# Mutating an antibody Fv against a DUF1488 protein

The target was a small DUF1488 domain-containing protein from Cupriavidus. Its binding site comprised one face of a helix, the loop following it, and a neighboring turn and strand.

Target sequence: MPKSFSIHSPQPSDDGEQVYFTIEANGAKSRGHISRSALDELAGGHIGDLGEVFDKHRDQIKEAAHLKWLVNPSLDPIVLSSDDF

Starting antibody Fv: VH: EVQLVQSGAEVKKPGASVKVSCKASGYTFTDSPMHWVRQAPGQGLEWIGGIDPDSGLTKYRQKFQGRVTMTADTSTSTVYMELSSLRSEDTAVYYCARLGVVKIGPGKPSLRPVWGQGTLVTVSS VL: DVQVTQSPSSLSASVGDRVTITCRSSQSLLSGNGFTFLSWYLHKPGKAPQLLIYEASNRASGVPDRFSGSGSGTDFTLTISSLQPEDFATYYCMQTKTPPITFGQGTKVEIK

This is the structural model for those sequences.
């Protein structure tokens, strides 16, 4: 049984403004998405492939989502913006 | 029904440590984070930190970082908060709480906030 | 950290009065999906805090309809439309947008 909070299945949006992902928290699935502006900030500027930036910074994105869950565990979706980093 | 039952009052000297327990019942312990909030005499409510009881992830308010440790024991459905290097200004009532949750969409259950009864910790010479 | 500041620190009112308490946040508490991470609590000596309002304007189950919340973004108001003797308490706003969770300094309401 997974004991931890995990994120997976990143899916860039058609308009390129966000990446959707799946959250698993303590056996339950919910939804998340992270803005392009947050991904740009994690990457330190220009990005080409949102999915690649997501994967490179997956641990930071997971921690930010987990902290939002910590204060709001029923929130679905969890939405991450540049304010969350 | 959901209950949070805390350990009894403590009297400590400066420099000592205190460990307060919070036993949960009436819900699946690992489904919800647990928070600790204190109120010193004549003061407002102050968040200390929170824990994910399943993963063990913690977040502490910066002023307590390095002095507080929160742990969870899933076999007893109990959360612990240990505060070290106690000072007189740590005298307070300490609450554990499952904090209020926004209902988000039709398939998610609404979680009501639940607070423990409070534990008075007195730090005096 | 997000600071929340209440006004006034205390007030005295008569039964039947309309009471208004304000809370200002140092950052917007509105999320990108339209949720507002501001709650109001009532706290009486010797008792645990009691949730009154969540998401700025939603009354918690069992809370009398004389309590209402309004506001968005950074400026929020708790209103008691007709103060009752049991409403003597200290009231706190609380933000849960991001840790650390922060409370206002409290507003003590005294009944004359």
């Amino acid at each position: 049984m997974p004991k931890s909070f995990s994120i997976h299945s990143p899916q860039p949006s058609d308009d390129g403004e966000q990446v959707y992902f799946t959250i698993e928290a303590n056996g339950a699935k919910s939804r998340g998405h992270i803005s392009r502006s947050a991904l740009d900030e994690l990457a330190g500027g220009h990005i080409g492939d949102l999915g690649e930036v997501f994967d490179k910074h997956r641990d930071q994105i997971k921690e930010a989502a987990h902290l939002k869950w910590l204060v709001n565990p029923s929130l679905d979706p969890i939405v991450l913006s540049s304010d969350d980093f | 029904e959901v209950q949070l039952v805390q350990s009894g009052a403590e009297v400590k000297k400066p420099g000592a440590s205190v460990k307060v327990s919070c036993k949960a019942s009436g819900y699946t312990f690992t489904d919800s984070p647990m928070h600790w909030v204190r109120q010193a005499p004549g003061q407002g409510l102050e968040w200390i930190g929170g824990i994910d009881p399943d993963s063990g992830l913690t977040k502490y308010r910066q002023k307590f970082q390095g002095r507080v440790t929160m742990t969870a024991d899933t076999s007893t459905s109990t959360v612990y908060m240990e505060l070290s290097s106690l000072r007189s200004e740590d005298t307070a009532v300490y609450y554990c709480a499952r904090l209020g949750v926004v209902k988000i969409g039709p398939g998610k259950p609404s979680l009501r906030p639940v607070w423990g009864q409070g534990t008075l910790v007195t730090v005096s010479s | 950290d997000v600071q929340v500041t209440q006004s006034p620190s205390s007030l005295s009112a008569s039964v039947g009065d309309r009471v208004t308490i304000t809370c200002r946040s140092s950052q917007s508490l509105l999320s990108g999906n339209g949720f507002t991470f501001l709650s109001w609590y009532l706290h009486k000596p010797g008792k645990a805090p009691q949730l009154l309002i969540y998401e700025a304007s939603n009354r918690a189950s069992g809370v009398p309809d004389r309590f209402s919340g309004s506001g968005s973004g950074t400026d929020f108001t708790l209103t008691i439309s007709s103060l009752q003797p049991e409403d003597f308490a200290t009231y706190y706003c609380m933000q849960t947008k991001t840790p650390p969770i922060t409370f206002g300094q409290g507003t003590k309401v005294e009944i004359k």

All structures and changes in binding came from a prediction model and its scoring of the interface, not from experiments. Antibody residues carry the prefix H: (heavy) or L: (light) and are numbered sequentially along each chain; target residues have no prefix.

In the starting model, the heavy chain's first two binding loops, CDR-H1 and CDR-H2, covered the target helix from H66 to V71. CDR-L3 met V71 and N72, while CDR-L1 and CDR-H3 lay against the loop around L75 and D76. Each round mutated the best design so far, called the reference, and was compared with it.

## Round 1: H:P33->D + H:G50->D

This pair ranked far worse than the starting design and was discarded. H:P33 had packed against W69, L70 and P73, and H:G50 had grazed L70. The variant had no reliable pose, so its contacts were unknown. Two carboxylates beside this nonpolar patch would probably have been costly to strip of water.

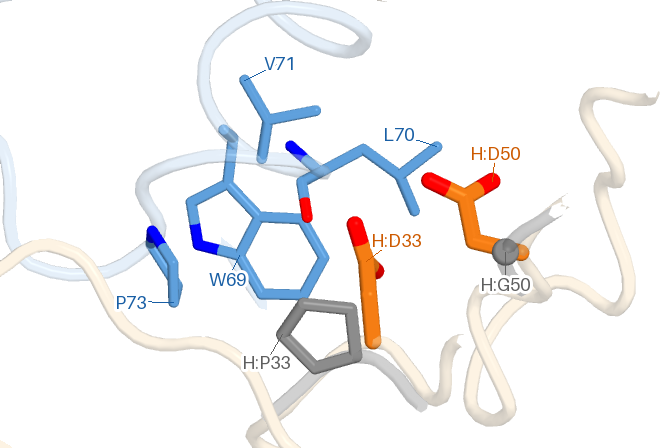
H:P33->D + H:G50->D near W69, L70, V71 and P73, overlaid on the reference pose, with old side chains gray, new ones orange and target residues blue. Each close-up shows one of several predicted models, with close polar atoms joined by dashes; the text counts only contacts that most of the models share.

## Round 2: H:P33->W + H:D54->W

The calculation strongly disfavored the two tryptophans and could not place the variant with confidence. The compact H:P33 had fitted against the end of the helix, while H:D54 in CDR-H2 had rested on N26. Tryptophan offers ample nonpolar surface, but may have been too bulky at either site.

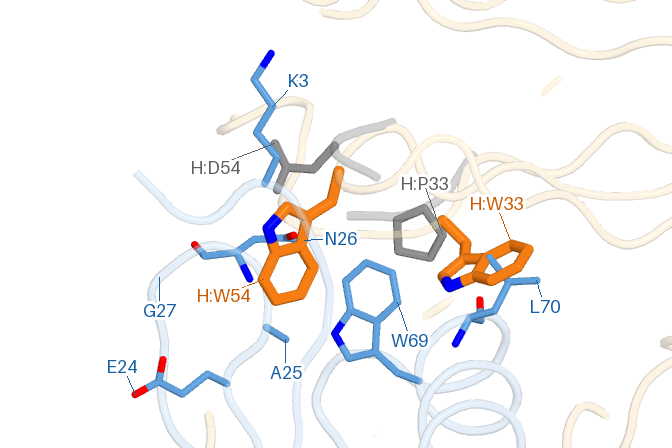
H:P33->W + H:D54->W overlaid on the reference pose, near target residues including K3, N26, W69 and L70.

## Round 3: H:I51->Q + H:D52->V

By the score, this variant was far inferior. H:I51 had made only marginal contact with L70, whereas H:D52 had hydrogen-bonded to H66 and packed against W69. No dependable pose emerged. Valine's inability to form that bond was a plausible cause, although the glutamine could also have disturbed CDR-H2.

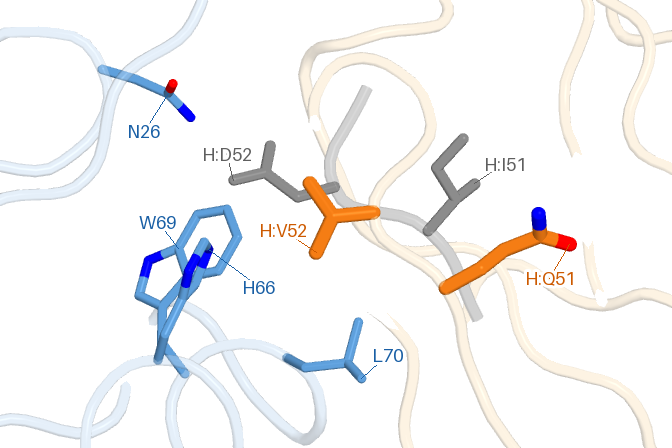
H:I51->Q + H:D52->V with target residues N26, H66, W69 and L70.

## Round 4: H:D52->F + L:T96->L

The result ranked far worse, and its binding geometry was uncertain. Phenylalanine, like valine, removed the polar partner of H66. L:T96 in CDR-L3 had bonded to N72 through its backbone, which leucine could in principle still do. Suspicion therefore leaned toward H:52, though the pair did not isolate it.

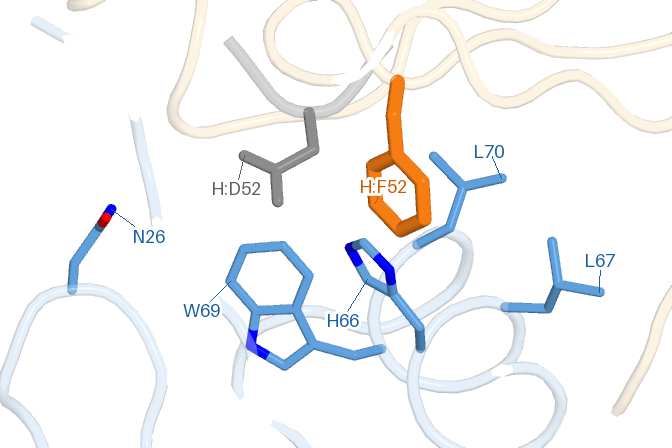
H:D52->F among target residues N26, H66, L67, W69 and L70.

## Round 5: H:H35->L + L:P99->V

These mutations were heavily disfavored. H:H35 had contacted L70 and V71 and hydrogen-bonded to the L70 backbone, and L:P99 had lain against V71. The new contacts could not be established. Backbone carbonyls at the end of a helix often need a donor, which leucine cannot supply, and losing proline may also have loosened CDR-L3.

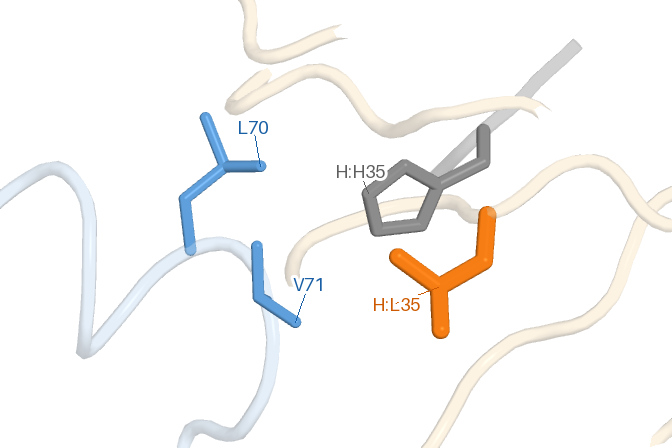
H:H35->L beside target residues L70 and V71.

## Round 6: H:S55->G + H:V101->G

The two glycines ranked about level with the reference and were not kept. H:S55 had brushed S4 and H66, and H:V101 in CDR-H3 had brushed P73 and S74. Neither glycine held a consistent contact, suggesting that the original side chains had contributed little.

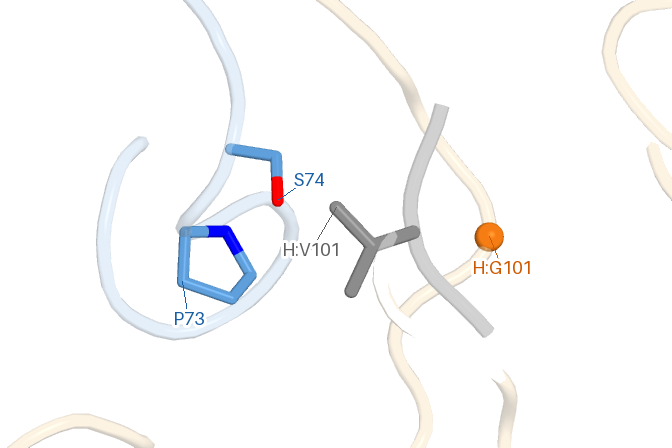
H:V101->G beside target residues P73 and S74.

## Round 7: H:L57->N + L:T96->G

This combination was far inferior by the score and gave no trustworthy pose. H:L57 in CDR-H2 had packed against H66, a role less suited to polar asparagine. Glycine at L:96 preserved the backbone atoms that had bonded to N72, but may have made them too mobile.

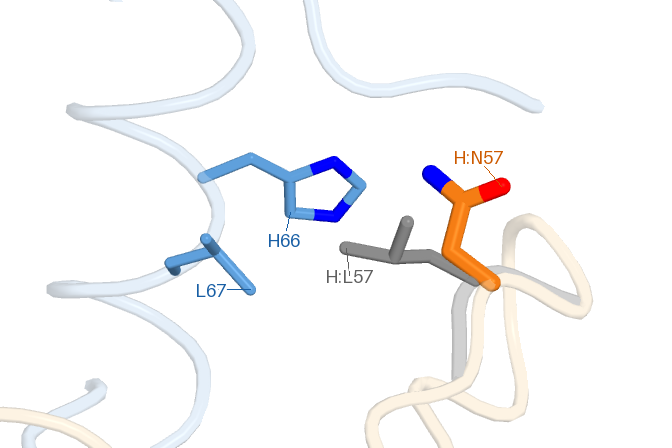
H:L57->N overlaid on the reference pose, beside target residues H66 and L67.

## Round 8: H:L57->D + H:K108->L

The variant ranked far worse, leaving the starting design as the reference. It exchanged the leucine on H66 for a carboxylate and removed a CDR-H3 lysine that had lain against D76. Without a reliable pose, lost packing and a less favorable charge balance were both possible explanations. Both polar replacements of H:L57 had now accompanied large losses.

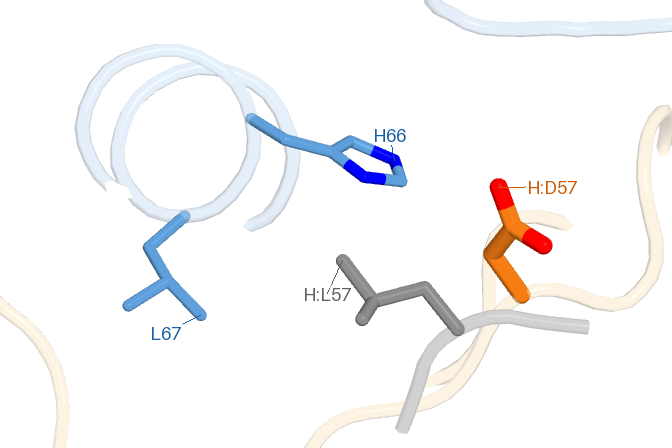
H:L57->D beside target residues H66 and L67.

## Round 9: H:G50->I + L:T96->N

The calculation showed no clear preference, so the reference stood. H:I50 packed against L70 and V71, where glycine had hardly reached the target, and L:N96 retained the backbone bond to N72. The pose shifted, bringing H:D52 onto L70, H:L57 onto E63 and L:N33 into a bond with the S74 backbone. However, H:P33 left W69 and P73, and H:H35 lost its bond to L70. Gains and losses apparently canceled.

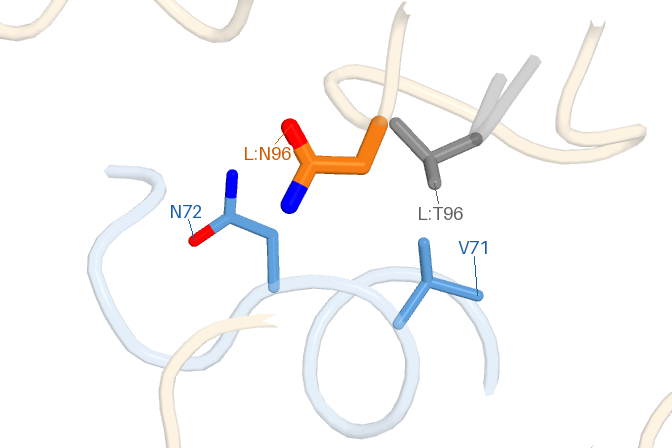
L:T96->N beside target residues V71 and N72.

## Round 10: H:D54->N + L:F35->Q

This pair ranked better and became the reference. Whereas H:D54 had simply rested on N26, H:N54 hydrogen-bonded to the K3 backbone. Asparagine has nearly the shape of aspartate, but is neutral and can donate hydrogen bonds. In CDR-L1, L:F35 had packed against L75, while L:Q35 only skimmed S74 and D76. The new bond was a plausible source of the gain, but either mutation could have contributed.

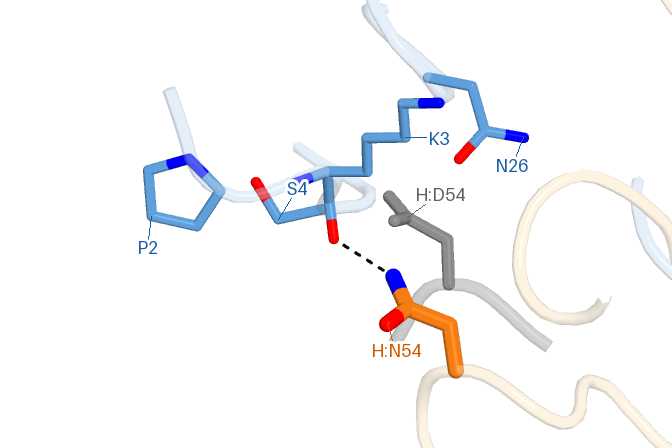
H:D54->N with target residues P2, K3, S4 and N26.

## Round 11: H:K59->S + H:G105->Q

The score was essentially unchanged, and neither mutation was retained. Shortening H:K59 in CDR-H2 reduced its packing against L67 to glancing contacts with L67 and L70. In CDR-H3, H:Q105 stayed at the fringe of N26 and G27, much as glycine had. Neither position appeared decisive.

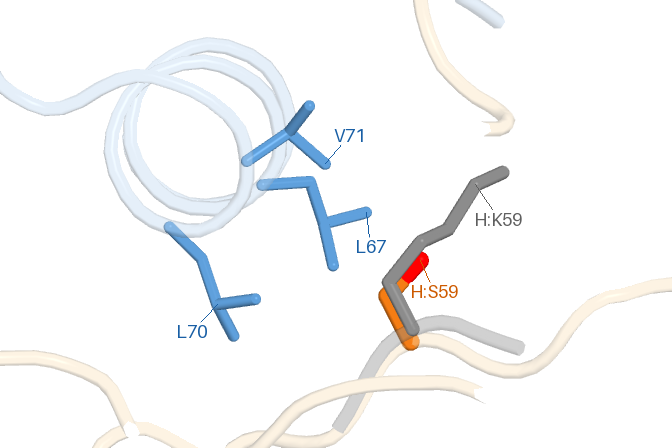
H:K59->S near target residues L67, L70 and V71.

## Round 12: H:I104->Q + L:F37->N

The calculation favored this variant, and both mutations were carried forward. H:I104 in CDR-H3 had by now only grazed N26, and glutamine similarly grazed A28. In CDR-L1, L:F37 had packed against N72, S74 and L75, whereas L:N37 hydrogen-bonded to N72.

Nearby, L:N33 gained packing and a bond to the backbone of P77, and L:Q35 bonded to the S74 backbone. Backbone bonds from H:D31 to N26 and from L:T96 to N72 were lost. A smaller, polar residue at L:37 may have suited the loop's exposed polar groups, although its effect was not isolated.

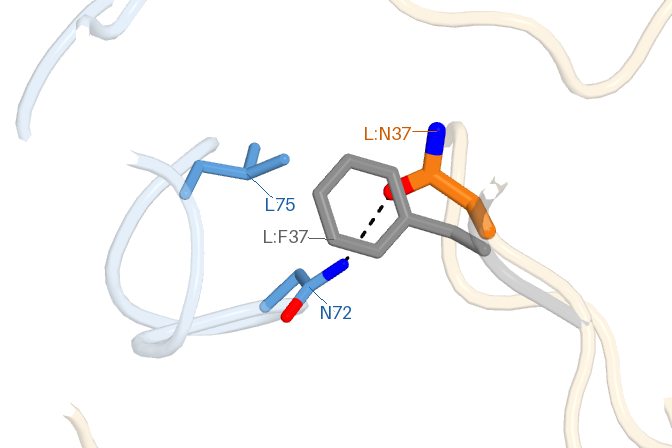
L:F37->N beside target residues N72 and L75, with the previous binder overlaid on the new pose.

## Round 13: H:I51->Y + H:K103->Q

This design was inferior by the score and was set aside. Tyrosine at H:51 remained as peripheral to L70 as isoleucine had been. H:K103 in CDR-H3 had packed against S74 and shared a backbone-to-backbone bond with P73, but glutamine made only faint contacts with these and A28. L:Q35 also lost its bond to S74, and L:T96 its hold on N72. A looser grip on the target loop probably accounted for the decline.

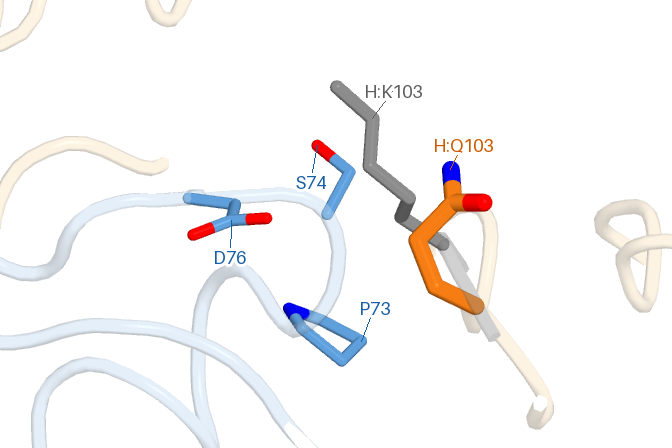
H:K103->Q near target residues P73, S74 and D76.

## Round 14: H:T30->N + L:G32->F

The pair ranked worse, so the reference was unchanged. H:N30 in CDR-H1 preserved threonine's backbone bond to N26. L:G32 had scarcely reached V79, while phenylalanine packed against the target's H33, P77 and V79. Yet L:N33 lost its bond and packing with P77, and L:Q35 its bond to S74. The ring may have made its contacts at the expense of its CDR-L1 neighbors.

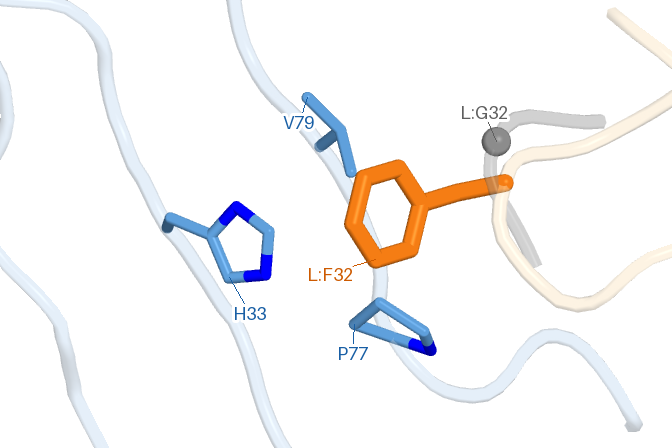
L:G32->F with target residues H33, P77 and V79, with the previous binder overlaid on the new pose.

## Round 15: H:D52->Y + L:T96->M

These mutations were strongly disfavored and were dropped. H:Y52 bonded to S4 and N26 and packed against H66, W69 and L70, but lacked aspartate's bond to H66. L:M96 still packed against N72, with a backbone bond replacing threonine's side-chain bond. H:D31 gained a bond to N26 as H:T30 and H:N54 lost theirs, and L:N33 lost its bond to P77.

The many new contacts did not explain so large a decline. However, every replacement of H:D52 had removed the carboxylate beside H66, suggesting that this pairing mattered more than added surface.

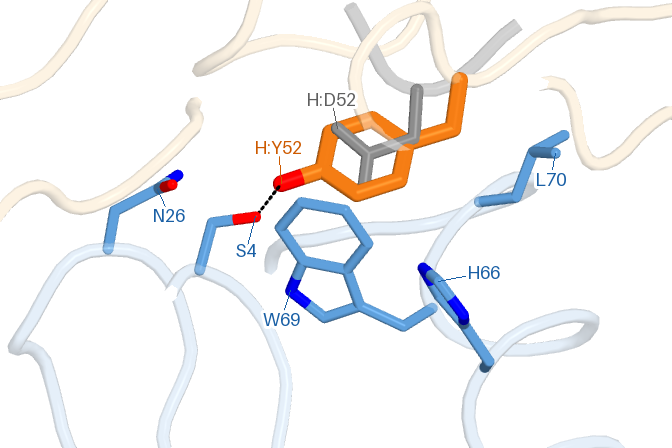
H:D52->Y among target residues S4, N26, H66, W69 and L70.

## Round 16: L:Q35->K + L:N37->H

The variant was superior by the score and became the reference. L:Q35 had bonded to the S74 and D76 backbones and packed against L75, whereas lysine held no persistent contact. L:H37 kept asparagine's bond to N72 and added packing against S74 and L75. Elsewhere, H:H35 and the framework residue H:W47 gained packing on V71, and H:D31 regained its backbone bond to N26, while L:N33 released P77.

Histidine plausibly combined the ring packing of phenylalanine with the hydrogen bonding of asparagine. Lysine might also have complemented the target's net negative charge, so the credit could not be divided.

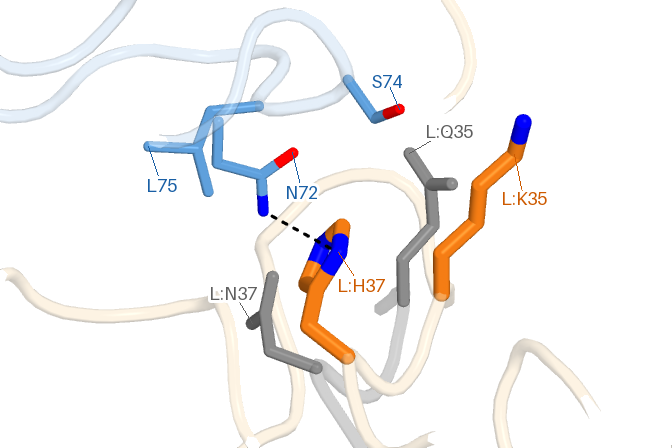
L:Q35->K + L:N37->H near target residues N72, S74 and L75, with the previous binder overlaid on the new pose.

## The resulting design

The round 16 design was the best overall, ranking far better than the start and having a confidently predicted interface. Its net changes, accumulated in rounds 10, 12 and 16, were H:D54->N + H:I104->Q + L:F35->K + L:F37->H.

Final sequence: VH: EVQLVQSGAEVKKPGASVKVSCKASGYTFTDSPMHWVRQAPGQGLEWIGGIDPNSGLTKYRQKFQGRVTMTADTSTSTVYMELSSLRSEDTAVYYCARLGVVKQGPGKPSLRPVWGQGTLVTVSS VL: DVQVTQSPSSLSASVGDRVTITCRSSQSLLSGNGKTHLSWYLHKPGKAPQLLIYEASNRASGVPDRFSGSGSGTDFTLTISSLQPEDFATYYCMQTKTPPITFGQGTKVEIK

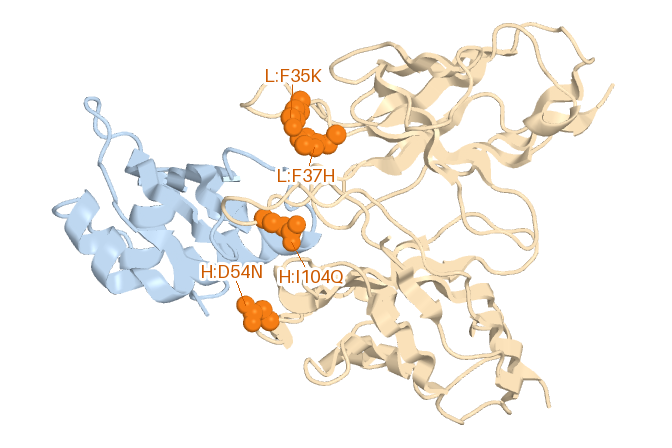
The whole final complex, with the target pale blue, the binder pale orange and side chains that differ from the start as orange spheres.

## What the target wanted from a binder

At the helix, the predictions favored preserving a close, largely nonpolar fit. H:P33 lay against W69, L70 and P73, H:L57 covered H66, L67 and L70, and H:W47, L:P99 and L:I101 surrounded V71. Two polar side chains completed this core, with H:D52 bonding to H66 and H:H35 to the L70 backbone.

Around the core, the predictions favored hydrogen-bonding partners. N26 was met by a neutral amide at H:54 and the backbones of H:T30 and H:D31. N72 was held by L:T96 and a polar ring at L:37, while the positive H:K103 formed a salt bridge with D76. Large hydrophobic residues appeared unnecessary at L:35 and H:104.

The changes to avoid, by these predictions, were charge or bulk at H:33, leucine at H:35, hydrophobic or aromatic residues at H:52 and short polar residues at H:57. Smaller losses accompanied glutamine at H:103 and phenylalanine at L:32. Because mutations always came in pairs, each of these preferences remained an inference. Added contacts did not improve predicted binding in rounds 9, 14 and 15, where they came at the cost of established hydrogen bonds.